# Substitutions in an antibody Fv modelled against an opossum galectin

The starting design was an antibody Fv modelled against a galectin from Monodelphis domestica, with its light chain on the target's N- and C-terminal segments and its heavy chain reaching across neighbouring loops and strands. All structures and binding outcomes described here were computed rather than measured.

Target sequence: GQDKVEIHHMDLKQGMTLKLKGKINDDANGFVINLGQSPGNLDLHFNPRFGEKTIVCNSQNGGRWEQEHRDDHVCFSPGTEIKLTVTLEEDEFQVKLPDGHQVKFPNRRKCSHLPYCCVEGGISLTSFKLD

Starting design: VH: EVQLVQSGAEVKKPGASVKVSCKASGYTFTKYLIYWVRQAPGQGLEWIGEINILVDIRNFNEKFKSRATLTVDTSTSTAYLELSSLRSEDTAVYYCARMNPEQYWGQGTLVTVSS VL: DIQMTQSPSSLSASVGDRVTITCKASQNIFFFLAWFQQKPGKAPKGLIYSADNLKSGVPSRFSGSGSGTDFTLTISSLQPEDFATYYCQQYFSVTLTFGQGTKVEIK

Folding the sequences together gives this model.
């Protein structure tokens, strides 16, 4: 499937919810959803890694990765369509997984507006909605 | 109330530069992008570029990249567009905007370039 | 750059008519499309974002549809205040581009 979708003017604001649906490729070893200001300036890097059985979250500032957070609650199956819900709050991002589990990650920059989104790796985007 | 108030109309000769100001009020200036768009007489809308003030990053329409400069003064909550090497086809109304989903537009600044 | 082509360039319609304006992108922009209204001498006003989401305060007679490359703005019952030029705009890529506009004139 197609590997990468970049959106440069997503316009996700504090208090809004991003709802993503995607199909995980049959042979996927993980996937990436990046939210931020631009390439290299990510406020949330969300990276489920199937081989490591963990979800790695981080931020990136001027191309430099910061401190990882890990959540071992991996509920993703290759070959399935999934739904992720991302909410931006003043102090944190909240990512709701298909089974209702929430992964939380600090809003380190305290941003209130995110123009950039990138969906890549072993997932093909099928739906993108802001509320 | 969010407002974007632009500087007044300008008349310039070919080869000169113009600097249009856009003063923002009613919100936290540094947390939102400022977009610049122009409209030549009788024509459609053309995006010039944008500045992400939070991370100090600019994106430009390639058409303008060599001639356009986007700056801000955070102490006065004012954004600036400077366009150099003006030509007659640069005659247009220039708008600043805080865009999508809730858009706020400045009132426009007419720049006339004529000999 | 992603080219946006609107049809028609202009149209004339009566109050109460259903008006349909189309917009075609030169490549897949998914649903990252906005519609704007502009009246003579005024700044543009946003109507629709994400292809089909009505902006707050915009009358419900306006609606948007489409995804990928083909998009439509519909005015279900044209009102006198809807005399304006309408623009589509893609915001998928770094470079924002607008359609050339559709002028709606009241007969």

Numbering is sequential along each chain and follows no antibody scheme. Binder residues carry the prefix H: (heavy) or L: (light), while target residues, such as the histidine H9, carry none.

In the starting model, L:F30, L:F31, L:F32 and L:F92 covered a hydrophobic patch formed by V5, I7 and F128. H9 lay among H:Y35, L:Y91 and L:L96 and was hydrogen-bonded to the backbone of L:S93, while H8 touched L:V94 and paired backbones with L:F92. In the heavy chain, H:N52, H:L54 and H:V55 gathered around Q37, with H:L54 also reaching R109. H:L33 rested on P115, H:N100 on D11, and H:P101 on D11 and K13.

(1) L:Y91T was predicted to be neutral relative to the starting design, which remained the running best. Threonine kept the contact that tyrosine had made with H9 and added a hydrogen bond to it through the backbone. The aromatic ring therefore appeared dispensable.

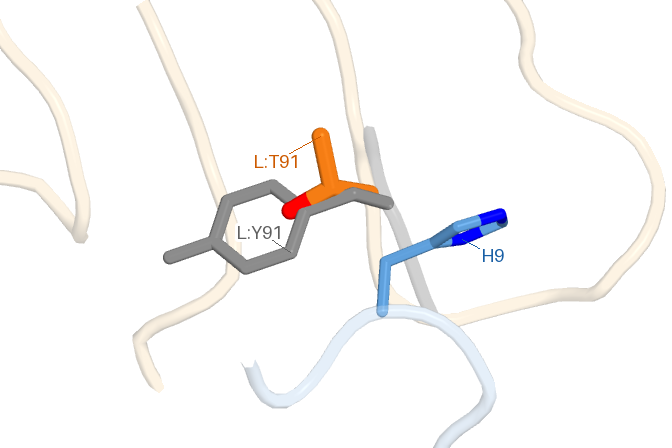
L:Y91T beside target H9, with the old side chain in gray, the new one in orange and the target in blue. Throughout, dashed lines are the polar contacts of just the one model drawn; some don't hold up in repeat predictions, and the text doesn't count them.

(2) H:E50H/H:V55L/L:F30L gave a large predicted loss. Originally, H:E50 had grazed H9, H:V55 had lain against Q37 and L:F30 had covered V5. The variant could not be placed reliably on the target, so its contacts were unknown, and no single substitution could be blamed.

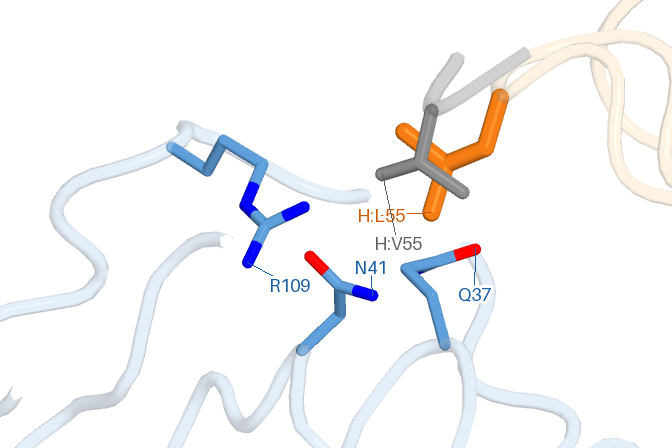
H:V55L with target Q37, N41 and R109.

(3) H:V55E lowered predicted affinity. Valine had rested against Q37 from CDR-H2, whereas the glutamate variant had no dependable binding mode. A flexible, charged side chain may be a poor replacement for a compact nonpolar contact here, since it is costly to strip of water.

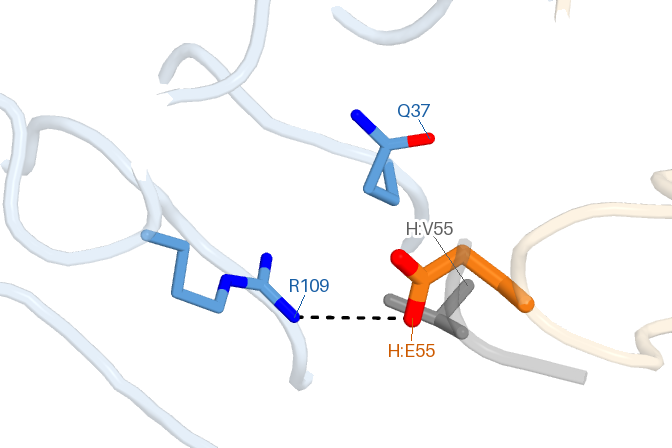
H:V55E with target Q37 and R109.

(4) H:L33H left predicted affinity essentially unchanged and was not retained. Histidine sat on P115 as this CDR-H1 leucine had. Elsewhere, the L:Y91 backbone gained a hydrogen bond to H9, while contacts of H:L54 with R109, H:N100 with D11 and H:P101 with K13 disappeared. These changes may have been minor or may have offset one another.

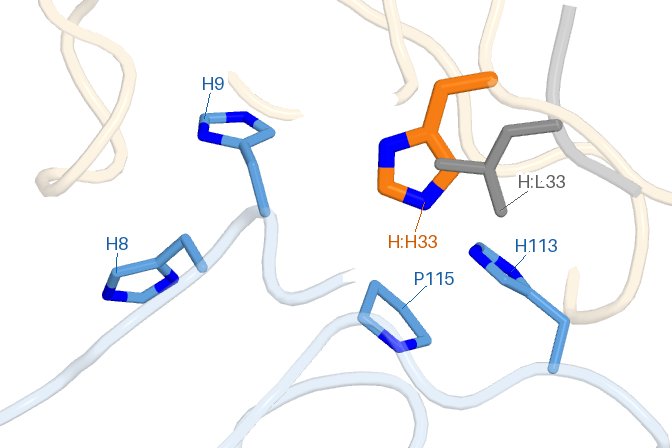
H:L33H with target H8, H9, H113 and P115.

(5) H:E50D/H:N52D/L:V94I was predicted to be strongly deleterious. H:E50 had been at the fringe of H9, H:N52 had hydrogen-bonded to Q37 and L:V94 had touched H8. No trustworthy complex emerged for the variant. Aspartate lacks the hydrogen-bond donor of asparagine, which could have mattered at Q37, but that substitution was not tested alone.

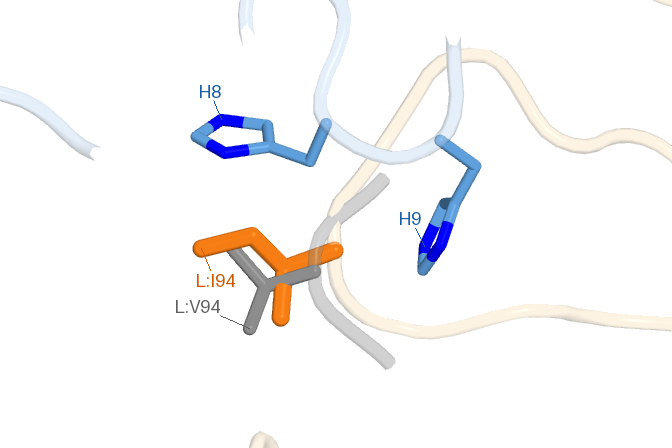
L:V94I with target H8 and H9.

(6) With L:F30H/L:Y91D/L:V94F, predicted affinity was far lower. The replaced residues had contacted V5, H9 and H8, respectively, and the variant's position on the target was uncertain. Added polarity over the hydrophobic patch, a charge beside H9 and extra bulk at H8 were all plausible causes.

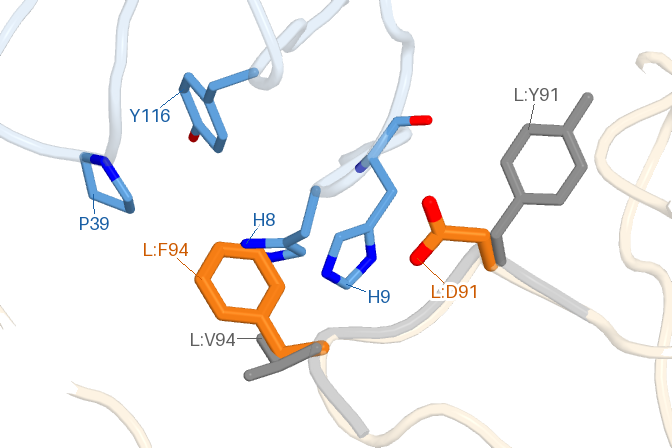
L:V94F/L:Y91D laid onto the earlier design's pose, with target H8, H9, P39 and Y116.

(7) H:M99L/H:N100P/L:Y91V produced a large predicted gain and became the running best. In CDR-H3, H:M99 had made no lasting target contact, but H:L99 lay against H9. H:P100 reached M10 and H113 as well as D11, the asparagine's only partner. L:V91 exchanged the tyrosine's packing on H9 for a backbone hydrogen bond to it. Further away, H:K31 formed a hydrogen bond to S112 and L:F92 met E6, while H:Y35 left H9, H:L54 left R109 and H:P101 left K13. Broader nonpolar contact and a loop stiffened by proline may have contributed, although the three substitutions could not be credited separately.

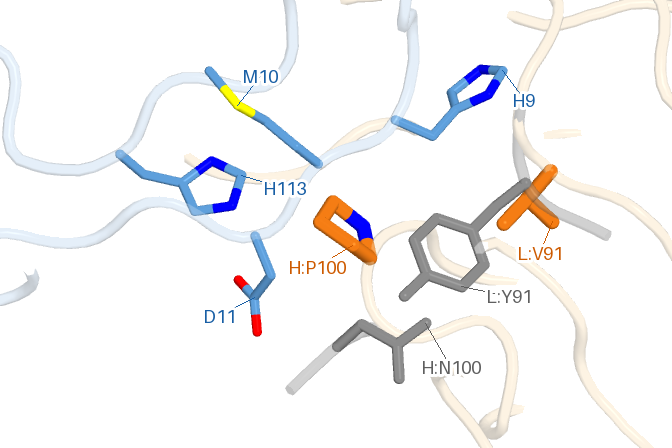
H:N100P/L:Y91V with target H9, M10, D11 and H113.

(8) H:I57L/L:F30Y/L:F32Y sharply decreased predicted affinity relative to the new running best. H:I57 had only brushed S38 and N41, but L:F30 had covered V5, L125 and F128, and L:F32 had covered I7, H9, M10 and F128. Burying hydroxyl groups on this largely nonpolar surface could be costly. That explanation remained tentative, because three residues changed and the variant had no reliable placement.

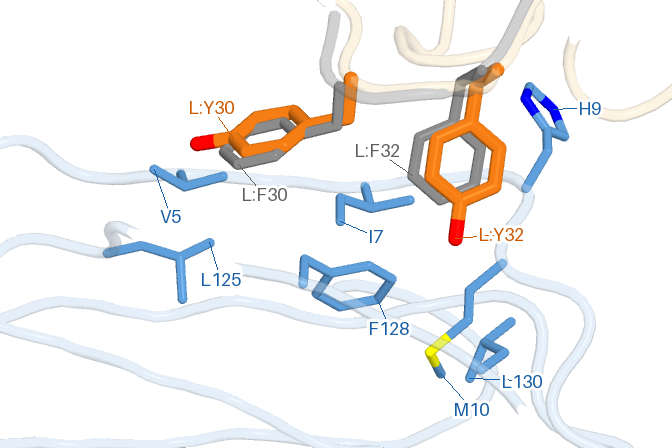
L:F32Y/L:F30Y with target V5, I7, H9, M10, L125, F128 and L130.

(9) L:S93T resulted in a predicted loss. The backbone hydrogen bond from this CDR-L3 position to H9 survived, while the adjacent L:F92 lost contact with E6. The branched threonine may have disturbed the loop, but the contacts did not clearly explain the result.

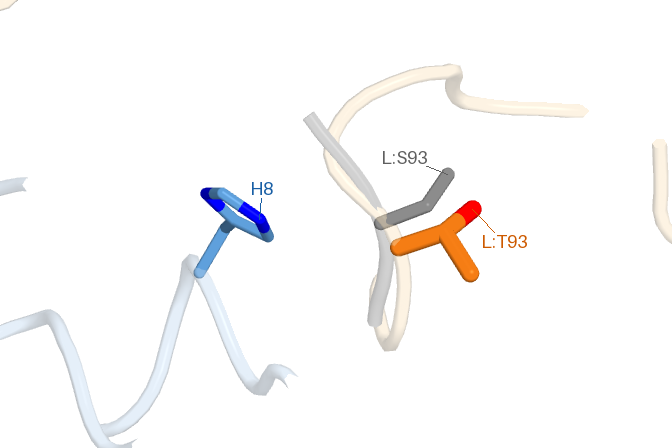
L:S93T with target H8.

(10) For H:L33W/H:P101K/L:V94S, the predicted loss was large. H:L33 had rested on P115, H:P101 had lightly touched D11 and L:V94 had met H8, and the model of the variant was too uncertain to show what replaced these contacts. Tryptophan might have crowded P115, though the new charge in CDR-H3 or the hydroxyl near H8 could also have been responsible.

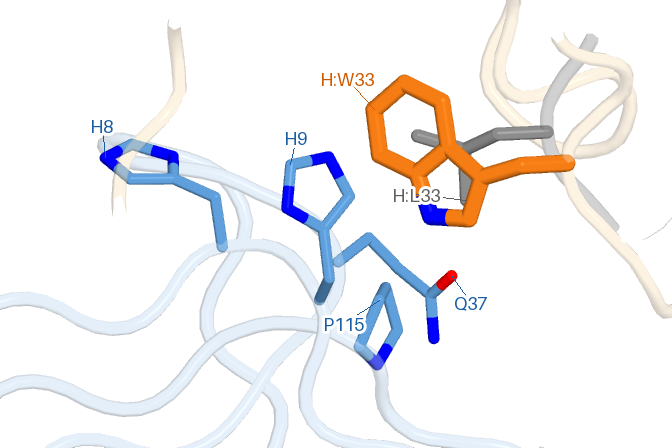
H:L33W with target H8, H9, Q37 and P115.

(11) L:V94A increased predicted affinity and was carried into the running best. Alanine still contacted H8, suggesting that a methyl group sufficed and perhaps fitted more easily than valine. Isoleucine, phenylalanine and serine had appeared here only alongside other substitutions, so their own effects were unknown. L:F92 again lost E6, making that contact an unlikely sole explanation for variant 9.

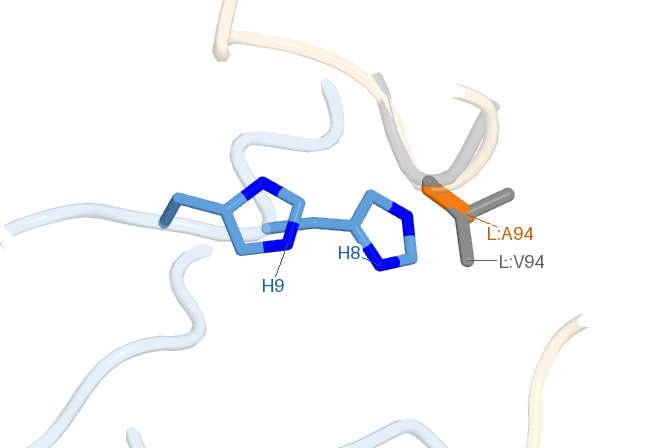
L:V94A with target H8 and H9.

(12) Predicted affinity fell steeply with L:L96R. Arginine preserved the leucine's contact with H9 and added a hydrogen bond to it. H:L54 and H:V55 also gained R109, and L:V91 packed against H9. However, H:K31 lost its hydrogen bond to S112, H:L33 left P115 and H:E50 left H9. Fitting a long, charged side chain beside H9 may have shifted the heavy chain, at a cost the added contacts did not repay.

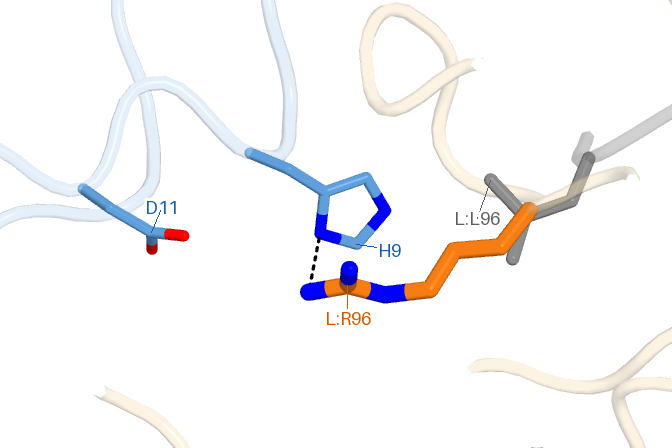
L:L96R with target H9 and D11.

(13) H:V55M was predicted to be deleterious. Methionine touched Q37 and N41 just as valine had, and L:V91 gained packing with H9. However, H:N52 lost its hydrogen bond to the Q37 backbone, and H:P100 lost M10. The longer side chain may have displaced CDR-H2 enough to disrupt its neighbour's bonding.

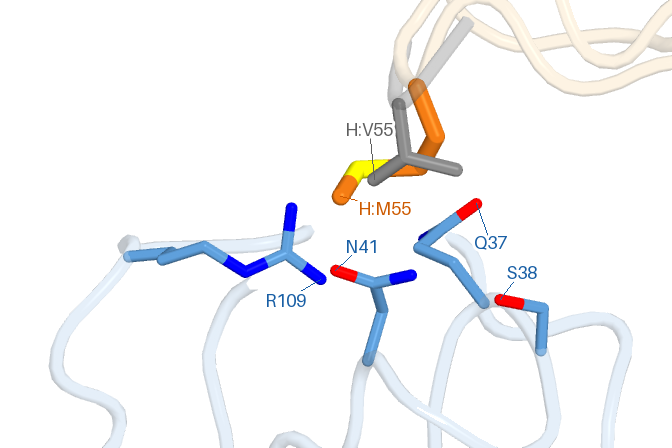
H:V55M with target Q37, S38, N41 and R109.

(14) H:P101G was predicted to be beneficial and joined the running best. Proline had pressed against D11, which glycine scarcely reached, while L:V91 gained packing with H9. That contact had also appeared in variants 12 and 13, so it did not by itself explain the gain. Glycine's backbone freedom may have eased strain in a loop that had held two consecutive prolines.

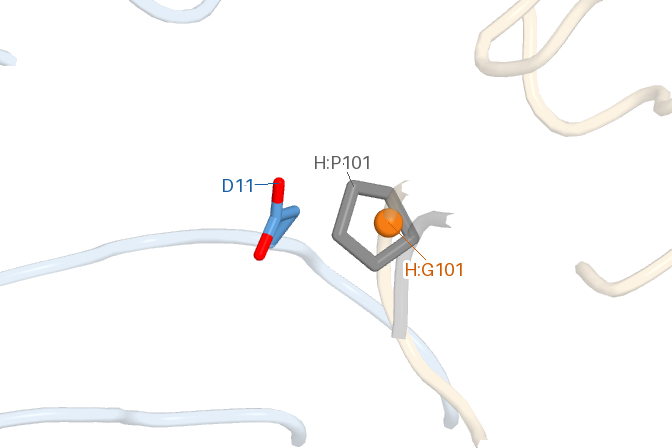
H:P101G with target D11.

(15) H:L54I made no appreciable difference to predicted affinity, and leucine was kept. Both isomers lay against Q37, suggesting that this contact was insensitive to where the side chain branched.

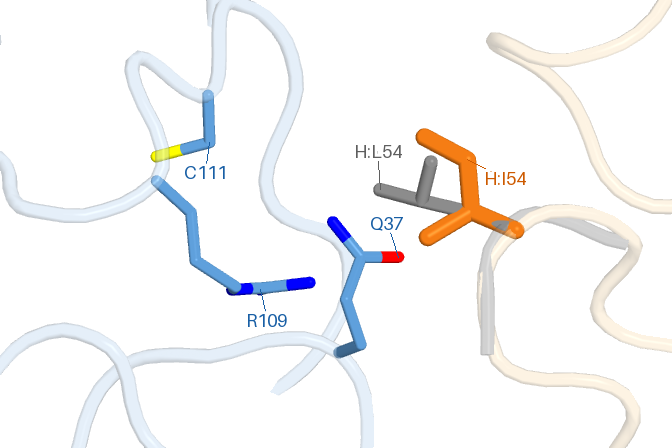
H:L54I with target Q37, R109 and C111.

(16) H:V55I was predicted to be neutral, leaving the running best unchanged. Isoleucine retained the contacts with Q37 and N41, and none were lost elsewhere. Taken with the glutamate and methionine variants, this suggested a preference for a compact, β-branched nonpolar residue.

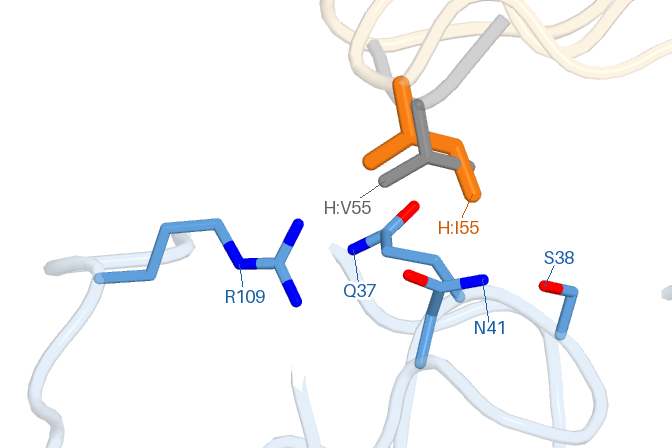
H:V55I with target Q37, S38, N41 and R109.

(17) With H:N52M, predicted affinity was lower. Asparagine had made two hydrogen bonds to Q37, one of them to its backbone. Methionine made neither and leaned on S38 instead, while H:L33 lost P115. Nonpolar contact apparently could not stand in for the amide's bonds.

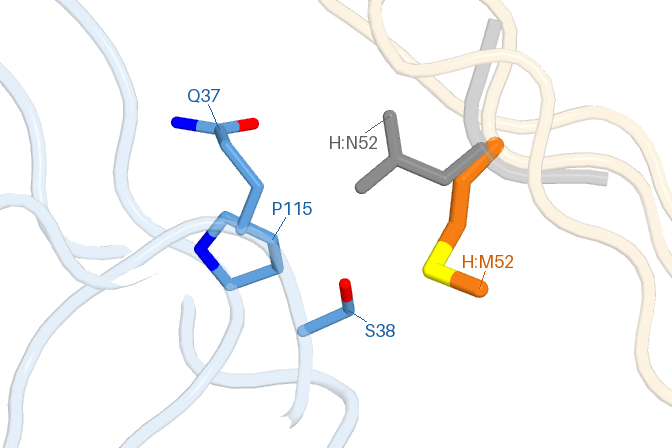
H:N52M with target Q37, S38 and P115.

The best design overall was variant 14, which carried H:M99L/H:N100P/H:P101G/L:Y91V/L:V94A. Its predicted affinity was far higher than that of the starting design, and its interface was modelled with confidence.

Final design: VH: EVQLVQSGAEVKKPGASVKVSCKASGYTFTKYLIYWVRQAPGQGLEWIGEINILVDIRNFNEKFKSRATLTVDTSTSTAYLELSSLRSEDTAVYYCARLPGEQYWGQGTLVTVSS VL: DIQMTQSPSSLSASVGDRVTITCKASQNIFFFLAWFQQKPGKAPKGLIYSADNLKSGVPSRFSGSGSGTDFTLTISSLQPEDFATYYCQQVFSATLTFGQGTKVEIK

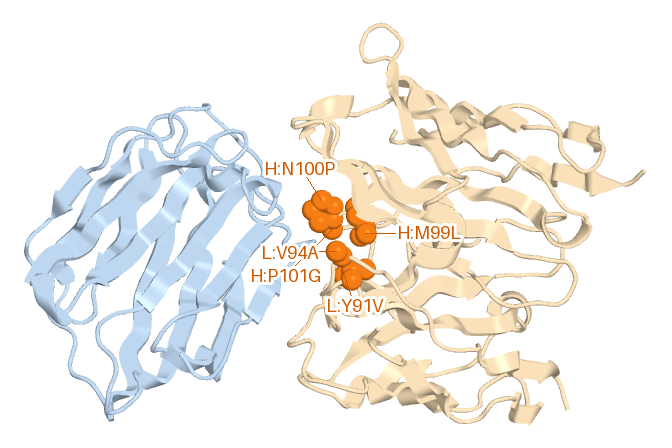
The final complex, with the target in pale blue, the binder in pale orange and side chains that differ from the start as orange spheres.

Overall, the predictions favored a binder that enclosed H9 with aliphatic side chains, at H:L99, H:P100, L:V91 and L:L96, and hydrogen-bonded to it through H:E50 and the backbones of L:V91 and L:S93. Small residues were preferred around this core: alanine at L:94 against H8, serine over threonine at L:93, and glycine at H:101 near D11. Phenylalanines at L:30, L:31, L:32 and L:92 covered the hydrophobic surface of V5, I7, L125, F128 and L130. At Q37, the models favored asparagine at H:52, leucine or isoleucine at H:54, and valine or isoleucine at H:55. CDR-H1 completed the interface, with H:K31 and H:Y32 at S112 and H113, and H:L33, where histidine was also tolerated, on P115.

The predictions argued against arginine at L:96, long or charged side chains at H:55, and giving up the hydrogen bonds of H:52. Replacing L:F30 or L:F32 and adding bulk at H:33 or L:94 also looked unfavorable, although that evidence came only from combined substitutions.